The target is a fibronectin type III domain-containing protein from Tenacibaculum ovolyticum.

Target sequence: MKKIFYLFIFILSISCSNNSEELTDPKDNGGDSVIITDNSSGSTTCHKPHNLEVQNPTTNSTTCTWGDNNNSQLFNIEYGIRGFTLGNGTRVSAGSRYKEITGLNNSTEYDFYVRANCGGDLYSEWQGPHSFVTN

Starting nanobody binder, numbered sequentially along the chain: QVKLQESGGGLVQPGGSLRLSCASSVPISSLYGMGWYRQAPGKQRELVAGIFSNGGTFYADSVKGRFTISRDDAKNTVFLQMNSLTTEDTAVYYCNADKSTEEGDVGYWGQGTQVTVSS

This is the structural model for those sequences.
């Protein structure tokens, strides 16, 4: 089996909480690490997406995009009218770091959330809400 | 299974241009979308540009106006034209494809092609 994704150094600073490793620190190494999956070294860390944005809104659609630090092949997106409670929106999936959301009402504010699937039943926490408005 | 093969990377001076290609083993019209991502040393992989099967495109802010994504369905190939390159564009560029299934979407990656912008 090939190798680990060597994020170079220092990725392993774990820190659940404390001490100087609180994640509010400089995150150049993002702390996000990598899921190490050689035959046995699986990681249980699944980092939530980042840099949620929207592009190209129309009267009934938009394109959501985000970043991912896990090399995930699957994401869940949930969206709804601005202010909706997570769990009560419309859920769709994506195989990359973008999704076109269609069927929207015009001139309407929406929120979306995204989470990564890091393999099997391992999901990150949801990132969001990120608000947008259709034309 | 979708297999993707990138090509067109190389060394170029600042201000120069390169065109990347990504050939797909399946008809690209059958995919939800395809895109280009890049990963610079010490950084995480980030979106560069994407194109849906219907032809709609989207771009990261850092490349808008300089990069253009396009597709040629007859050649099962997606292209990234990169103009006005700077050293901050140095990275491995990966092609990605998103195939929709009834159980959800599945992403596939190519092996990457190196782009180096150096004066």
């Amino acid at each position: 089996m090939k190798k680990i994704f060597y994020l170079f150094i220092f990725i392993l600073s774990i820190s659940c909480s404390n001490n100087s490793e609180e994640l509010t620190d400089p995150k150049d190494n993002g702390g996000d690490s990598v899921i190490i999956t050689d035959n046995s070294s699986g990681s249980t860390t699944c980092h939530k997406p980042h840099n949620l944005e929207v592009q190209n809104p129309t009267t009934n659609s938009t394109t959501c995009t985000w970043g991912d630090n896990n090399n995930s092949q699957l994401f869940n997106i949930e969206y709804g009218i601005r202010g909706f409670t997570l769990g009560n929106g419309t859920r769709v999936s994506a195989g990359s770091r973008y999704k076109e959301i269609t069927g929207l009402n015009n001139s309407t504010e929406y929120d979306f959330y995204v989470r990564a699937n890091c393999g099997g039943d391992l999901y990150s926490e949801w990132q969001g809400p990120h608000s947008f408005v259709t034309n | 299974q979708v297999k993707l093969q990138e090509s067109g990377g190389g060394l170029v001076q600042p201000g120069g241009s390169l065109r990347l290609s990504c050939a797909s083993s399946v008809p690209i019209s059958s995919l939800y979308g395809m895109g280009w991502y890049r990963q610079a040393p010490g950084k995480q992989r980030e979106l560069v540009a994407g194109i849906f099967s219907n032809g709609g495109t989207f771009y990261a802010d850092s490349v808008k106006g300089r990069f253009t994504i396009s597709r040629d369905d007859a050649k099962n190939t997606v292209f990234l034209q990169m103009n006005s390159l700077t050293t901050e564009d140095t990275a491995v560029y990966y092609c990605n494809a998103d195939k929709s299934t009834e159980e959800g979407d599945v992403g596939y990656w190519g092996q990457g092609t190196q782009v180096t912008v150096s004066s």

Every structure and effect described here comes from a computed prediction of the interface, not from measurement.

The first trial, E103R in the binder's CDR3, was predicted to be tolerated, about level with the starting design. Neither glutamate nor arginine made steady contact with the target, which probably explains why reversing the charge mattered so little. The starting design remained the parent sequence.

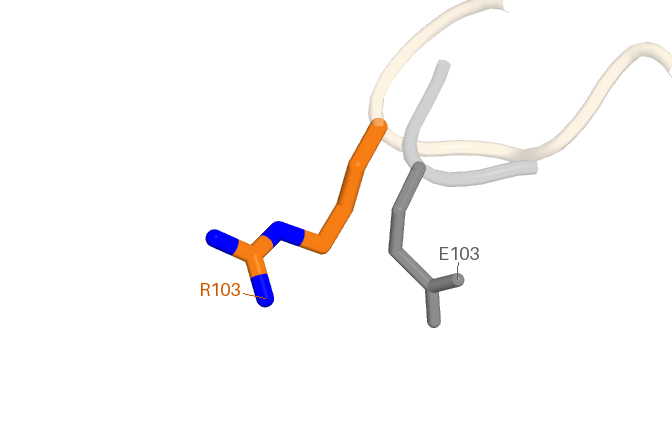
E103R, with no target residue close enough to draw; close-ups show old side chains in gray, new ones in orange and target residues in blue. These views use one predicted model apiece and draw its polar contacts as dashes; the text goes by what most predictions agree on, which may be fewer bonds.

D98G, also in CDR3, came out far behind in the prediction. The binder's Asp98 had rested against the target's loop residue Gly95 and hydrogen-bonded to the backbone of Gly95 and Ser96. Glycine has no side chain to accept such bonds, and the model found no reliable placement for the binder.

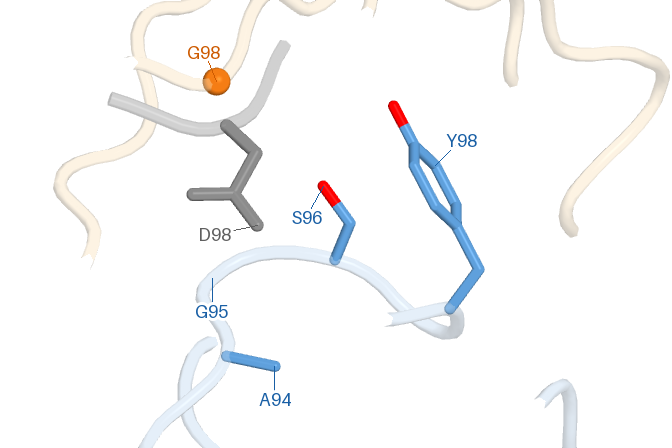
D98G beside the target's Ala94, Gly95, Ser96 and Tyr98.

Pairing G33M in CDR1 with G104S in CDR3 was predicted to be highly damaging. The glycines had only grazed the target's Tyr98 and Ser93, respectively, yet the variant had no dependable binding position. Added bulk or lost flexibility could be responsible, at either site.

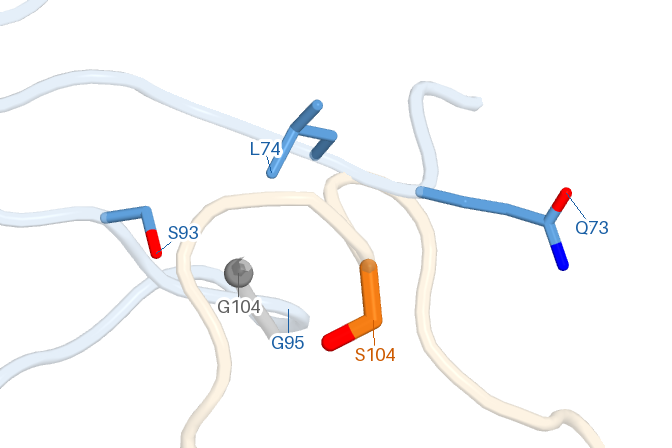
G104S laid onto the parent's pose, near the target's Gln73, Leu74, Ser93 and Gly95.

F58H in CDR2 fell well behind in the prediction. Phe58 had lain across the target's strand residues Thr63, Thr65 and Tyr98. Histidine's smaller, more polar ring may cover that patch poorly, and it left the binder's position uncertain.

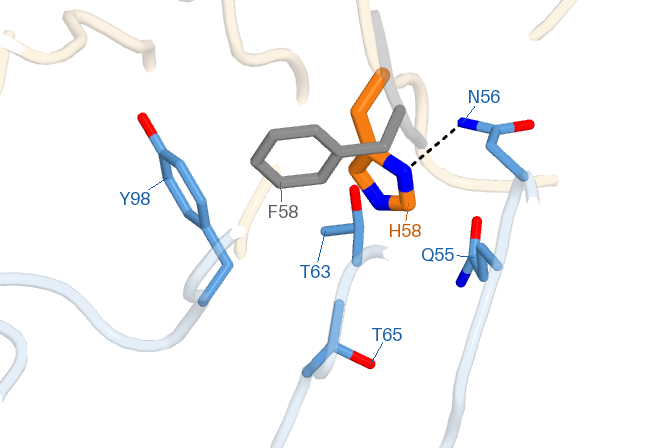
F58H with the target's Gln55, Asn56, Thr63, Thr65 and Tyr98.

F52P in CDR2, combined with E103R, came out ahead in the prediction. Phe52 had touched the target's Thr63, Tyr98 and Glu100, while proline kept only Tyr98, and Arg103 still had no steady partner. Elsewhere, the binder's Arg45 gained a backbone hydrogen bond to the target's Arg97, and Trp109 lost contact with that arginine. Since E103R alone had been neutral, proline was the likelier contributor, perhaps by stiffening CDR2, though it was never tested alone. Both changes entered the parent sequence.

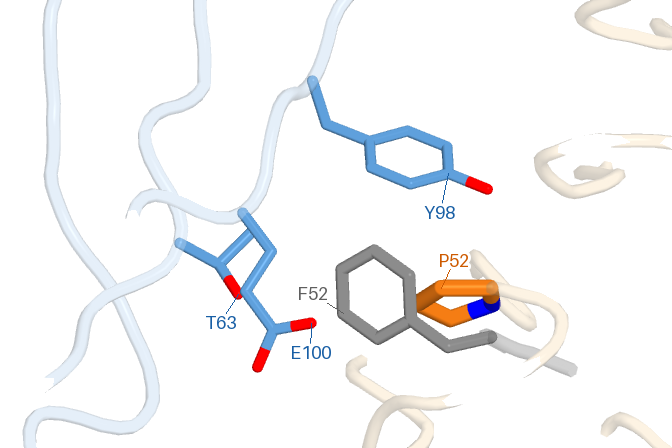
F52P against the target's Thr63, Tyr98 and Glu100.

D98A was predicted to be severely damaging. In the new parent sequence, Asp98 still hydrogen-bonded to the backbone of the target's Gly95. Alanine's methyl group cannot do that, and no convincing complex emerged.

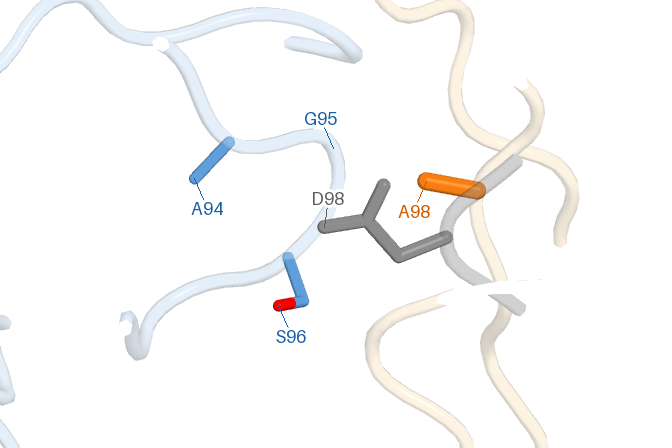
D98A laid onto the parent's pose, beside the target's Ala94, Gly95 and Ser96.

With F58Y, the design came out far behind in the prediction. Phe58 had been nestled against the target's Gln55, Thr63, Thr65 and Tyr98, and adding just a hydroxyl left the binder without a settled position. Together with the histidine result, this suggested that the patch prefers a wholly nonpolar ring.

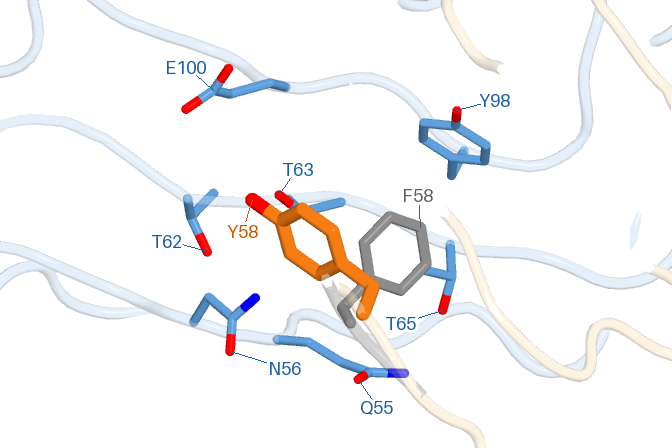
F58Y laid onto the parent's pose, among the target's Gln55, Asn56, Thr62, Thr63, Thr65, Tyr98 and Glu100.

The next trial joined Y32N in CDR1 with D98P and was predicted to be very damaging. Tyr32 had leaned on the target's Lys99 and hydrogen-bonded to the backbone of its Glu100, while Asp98 held its Gly95. The variant could not be placed reliably. Losing the aspartate may have been enough, but the two effects could not be separated.

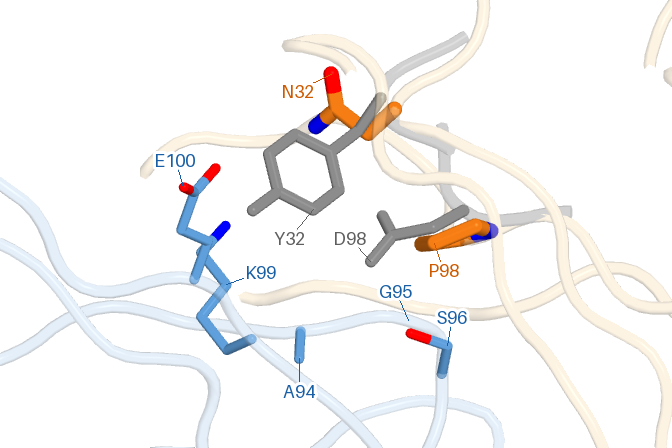
Y32N and D98P laid onto the parent's pose, with the target's Ala94, Gly95, Ser96, Lys99 and Glu100.

D105Y in CDR3 landed far behind in the prediction. Asp105 had formed a salt bridge with the target's Lys99 while sitting against Ser93 and Ala94. Tyrosine removed the charge and added bulk, either of which might explain why the binding position became uncertain.

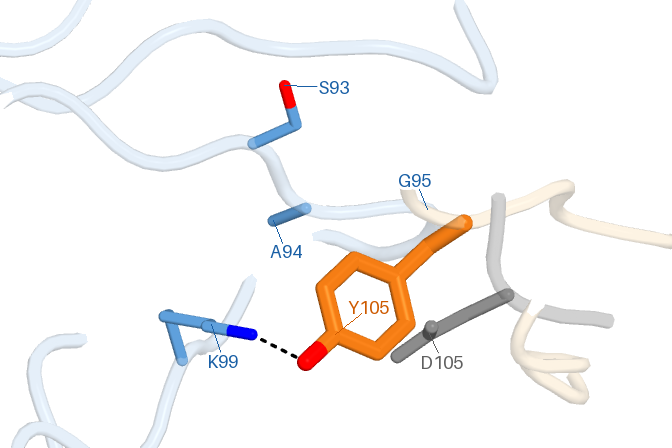
D105Y near the target's Ser93, Ala94, Gly95 and Lys99.

G50L in CDR2 was predicted to be strongly damaging. Gly50 had only brushed the target's Tyr98, and leucine yielded no trustworthy complex. The glycine may leave room that the target's ring needs.

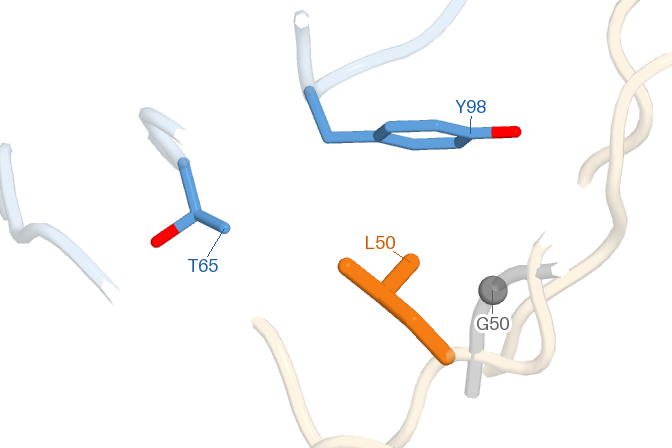
G50L next to the target's Thr65 and Tyr98.

D98L came out a long way behind in the prediction, with no reliable placement. Leucine is close to aspartate in size but cannot hydrogen-bond through its side chain to the target's Gly95, so filling the space was apparently not enough.

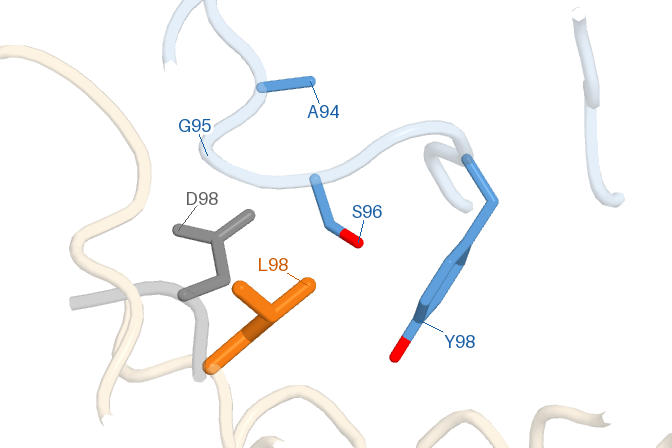
D98L with the target's Ala94, Gly95, Ser96 and Tyr98.

S100R in CDR3 was predicted to be advantageous. Serine had made no steady contact, and arginine sat near the target's Lys99, a pairing of like charges that does not explain the gain. The benefit may have been indirect. The backbones of the binder's Gly33 and Ile51 gained hydrogen bonds to the target's Ser96 and Tyr98, respectively, although Tyr32 lost its hold on the target's Lys99 and Glu100. Arg100 joined the parent sequence.

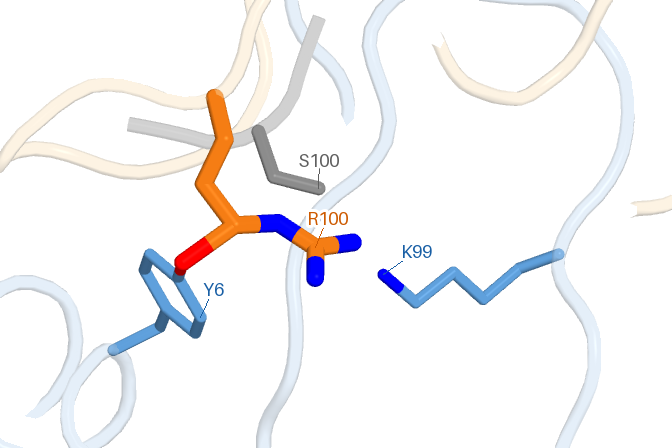
S100R near the target's Tyr6 and Lys99, with the old binder laid onto the new pose.

Tried on this parent sequence, D98A came out far behind in the prediction. Asp98 had been hydrogen-bonding to the target's Ser96 side chain as well as the Gly95 and Ser96 backbone. Alanine could replace none of this, and the binder's position was unresolved.

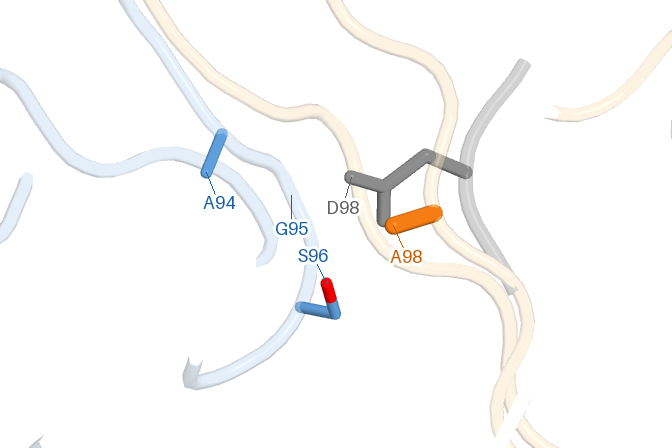
D98A laid onto the parent's pose, by the target's Ala94, Gly95 and Ser96.

G56S in CDR2 came out ahead in the prediction. Serine kept glycine's backbone hydrogen bond to the target's loop residue Asn56 and also nestled against it. That small added surface plausibly accounted for the gain, and the change was carried forward.

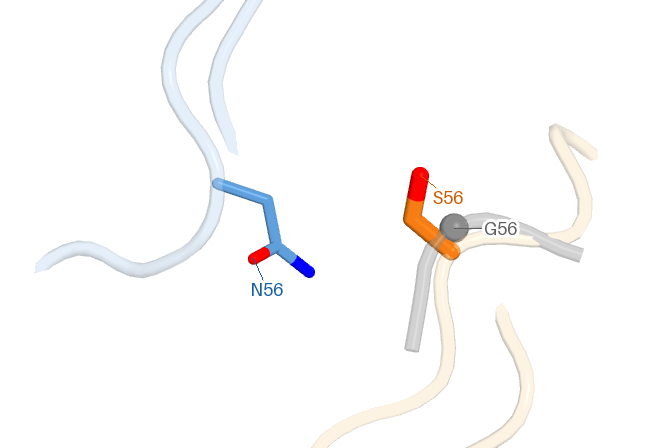
G56S beside the target's Asn56.

D98A, now alongside Ser56, was predicted to be highly damaging. Alanine still touched the target's Gly95, but the aspartate's hydrogen bonds to Gly95 and Ser96 were gone and the binder shifted. New contacts from its framework residues Gln44 and Arg45 to the target's His50 and Asn71 evidently did not compensate.

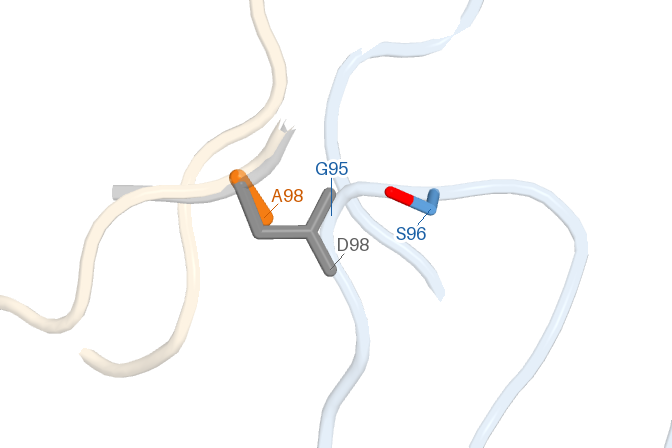
D98A with the target's Gly95 and Ser96, the old binder laid onto the new pose.

Y108F in CDR3 was predicted to be tolerated, making little difference. Neither ring engaged the target steadily, so the hydroxyl seemed dispensable. The parent sequence kept its tyrosine.

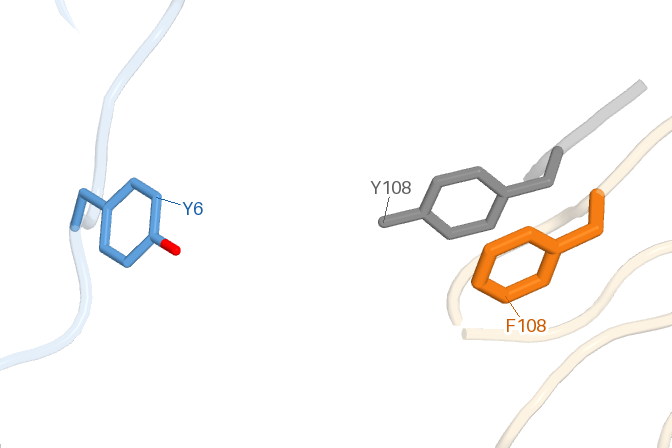
Y108F near the target's Tyr6.

R100E came out behind in the prediction. It turned the like-charge pairing with the target's Lys99 into a salt bridge and restored the contacts of the binder's Tyr32. However, the backbone hydrogen bonds from Gly33 and Ile51 that had arrived with arginine disappeared, as did a bond from the binder's Ser53 to the target's Glu100. Those losses may have outweighed the attractive charge pair, and arginine stayed.

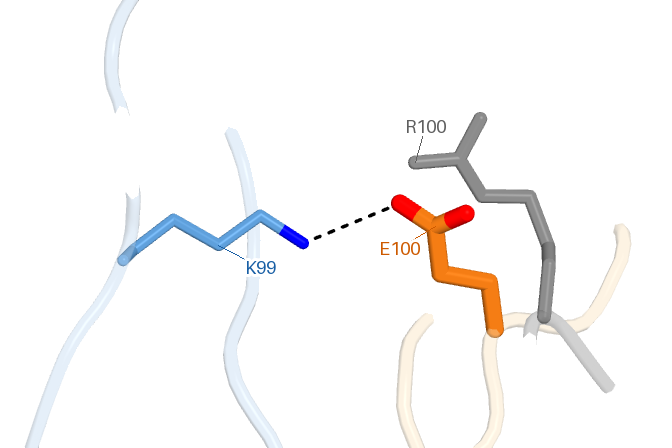
R100E beside the target's Lys99.

N54S in CDR2 was predicted to be advantageous. Asparagine had merely touched the target's Glu100, whereas serine hydrogen-bonded to it, a natural role for a hydroxyl beside a carboxylate. This may have been a better fit, even though the binder's Ser53 gave up its own bond to that glutamate and Ser56 lost its backbone bond to the target's Asn56. The change was kept.

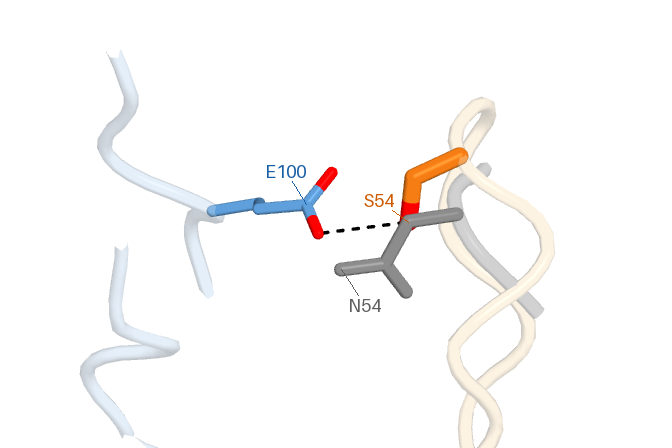
N54S with the target's Glu100.

The best design overall carried F52P, N54S, G56S, S100R and E103R. It came out far ahead of the start in the prediction, with a confidently modelled interface in which Arg103 now hydrogen-bonded to the target's Tyr123 and the backbone of Gly120.

Final sequence: QVKLQESGGGLVQPGGSLRLSCASSVPISSLYGMGWYRQAPGKQRELVAGIPSSGSTFYADSVKGRFTISRDDAKNTVFLQMNSLTTEDTAVYYCNADKRTERGDVGYWGQGTQVTVSS

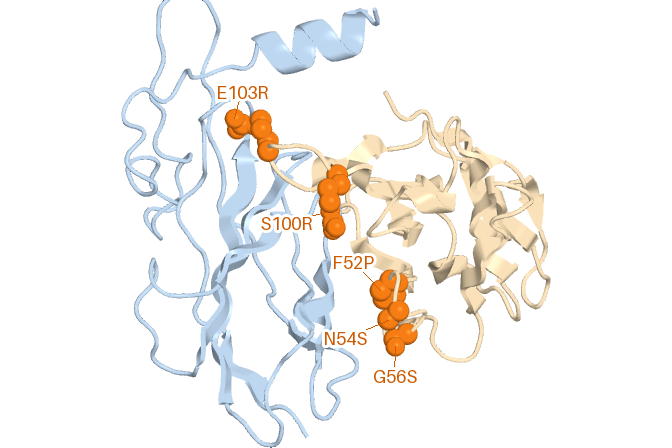
The final complex, with the target in pale blue, the binder in pale orange and side chains that differ from the start as orange spheres.

For this target, the predictions favored a binder with a polar grip on the stretch from Ser93 to Lys99 and a nonpolar cover for the neighboring strands. The grip came from CDR3, with Asp98 hydrogen-bonding to the target's Gly95 and Ser96, and Asp105 pairing with its Lys99. The cover came from the binder's Phe58, lying on the target's Thr63, Thr65 and Tyr98 with support from Leu47 and Pro52. Nearby, small serines at binder positions 54 and 56 suited the target's Glu100 and Asn56, and arginine was preferred at binder position 100, apparently for indirect reasons.

The predictions argued against losing either aspartate, putting a more polar ring at binder position 58, or adding bulk at Gly50. Enlarging the binder's Gly33 and Gly104 together was also disfavored. Even a new salt bridge was a poor trade when backbone hydrogen bonds elsewhere were lost with it.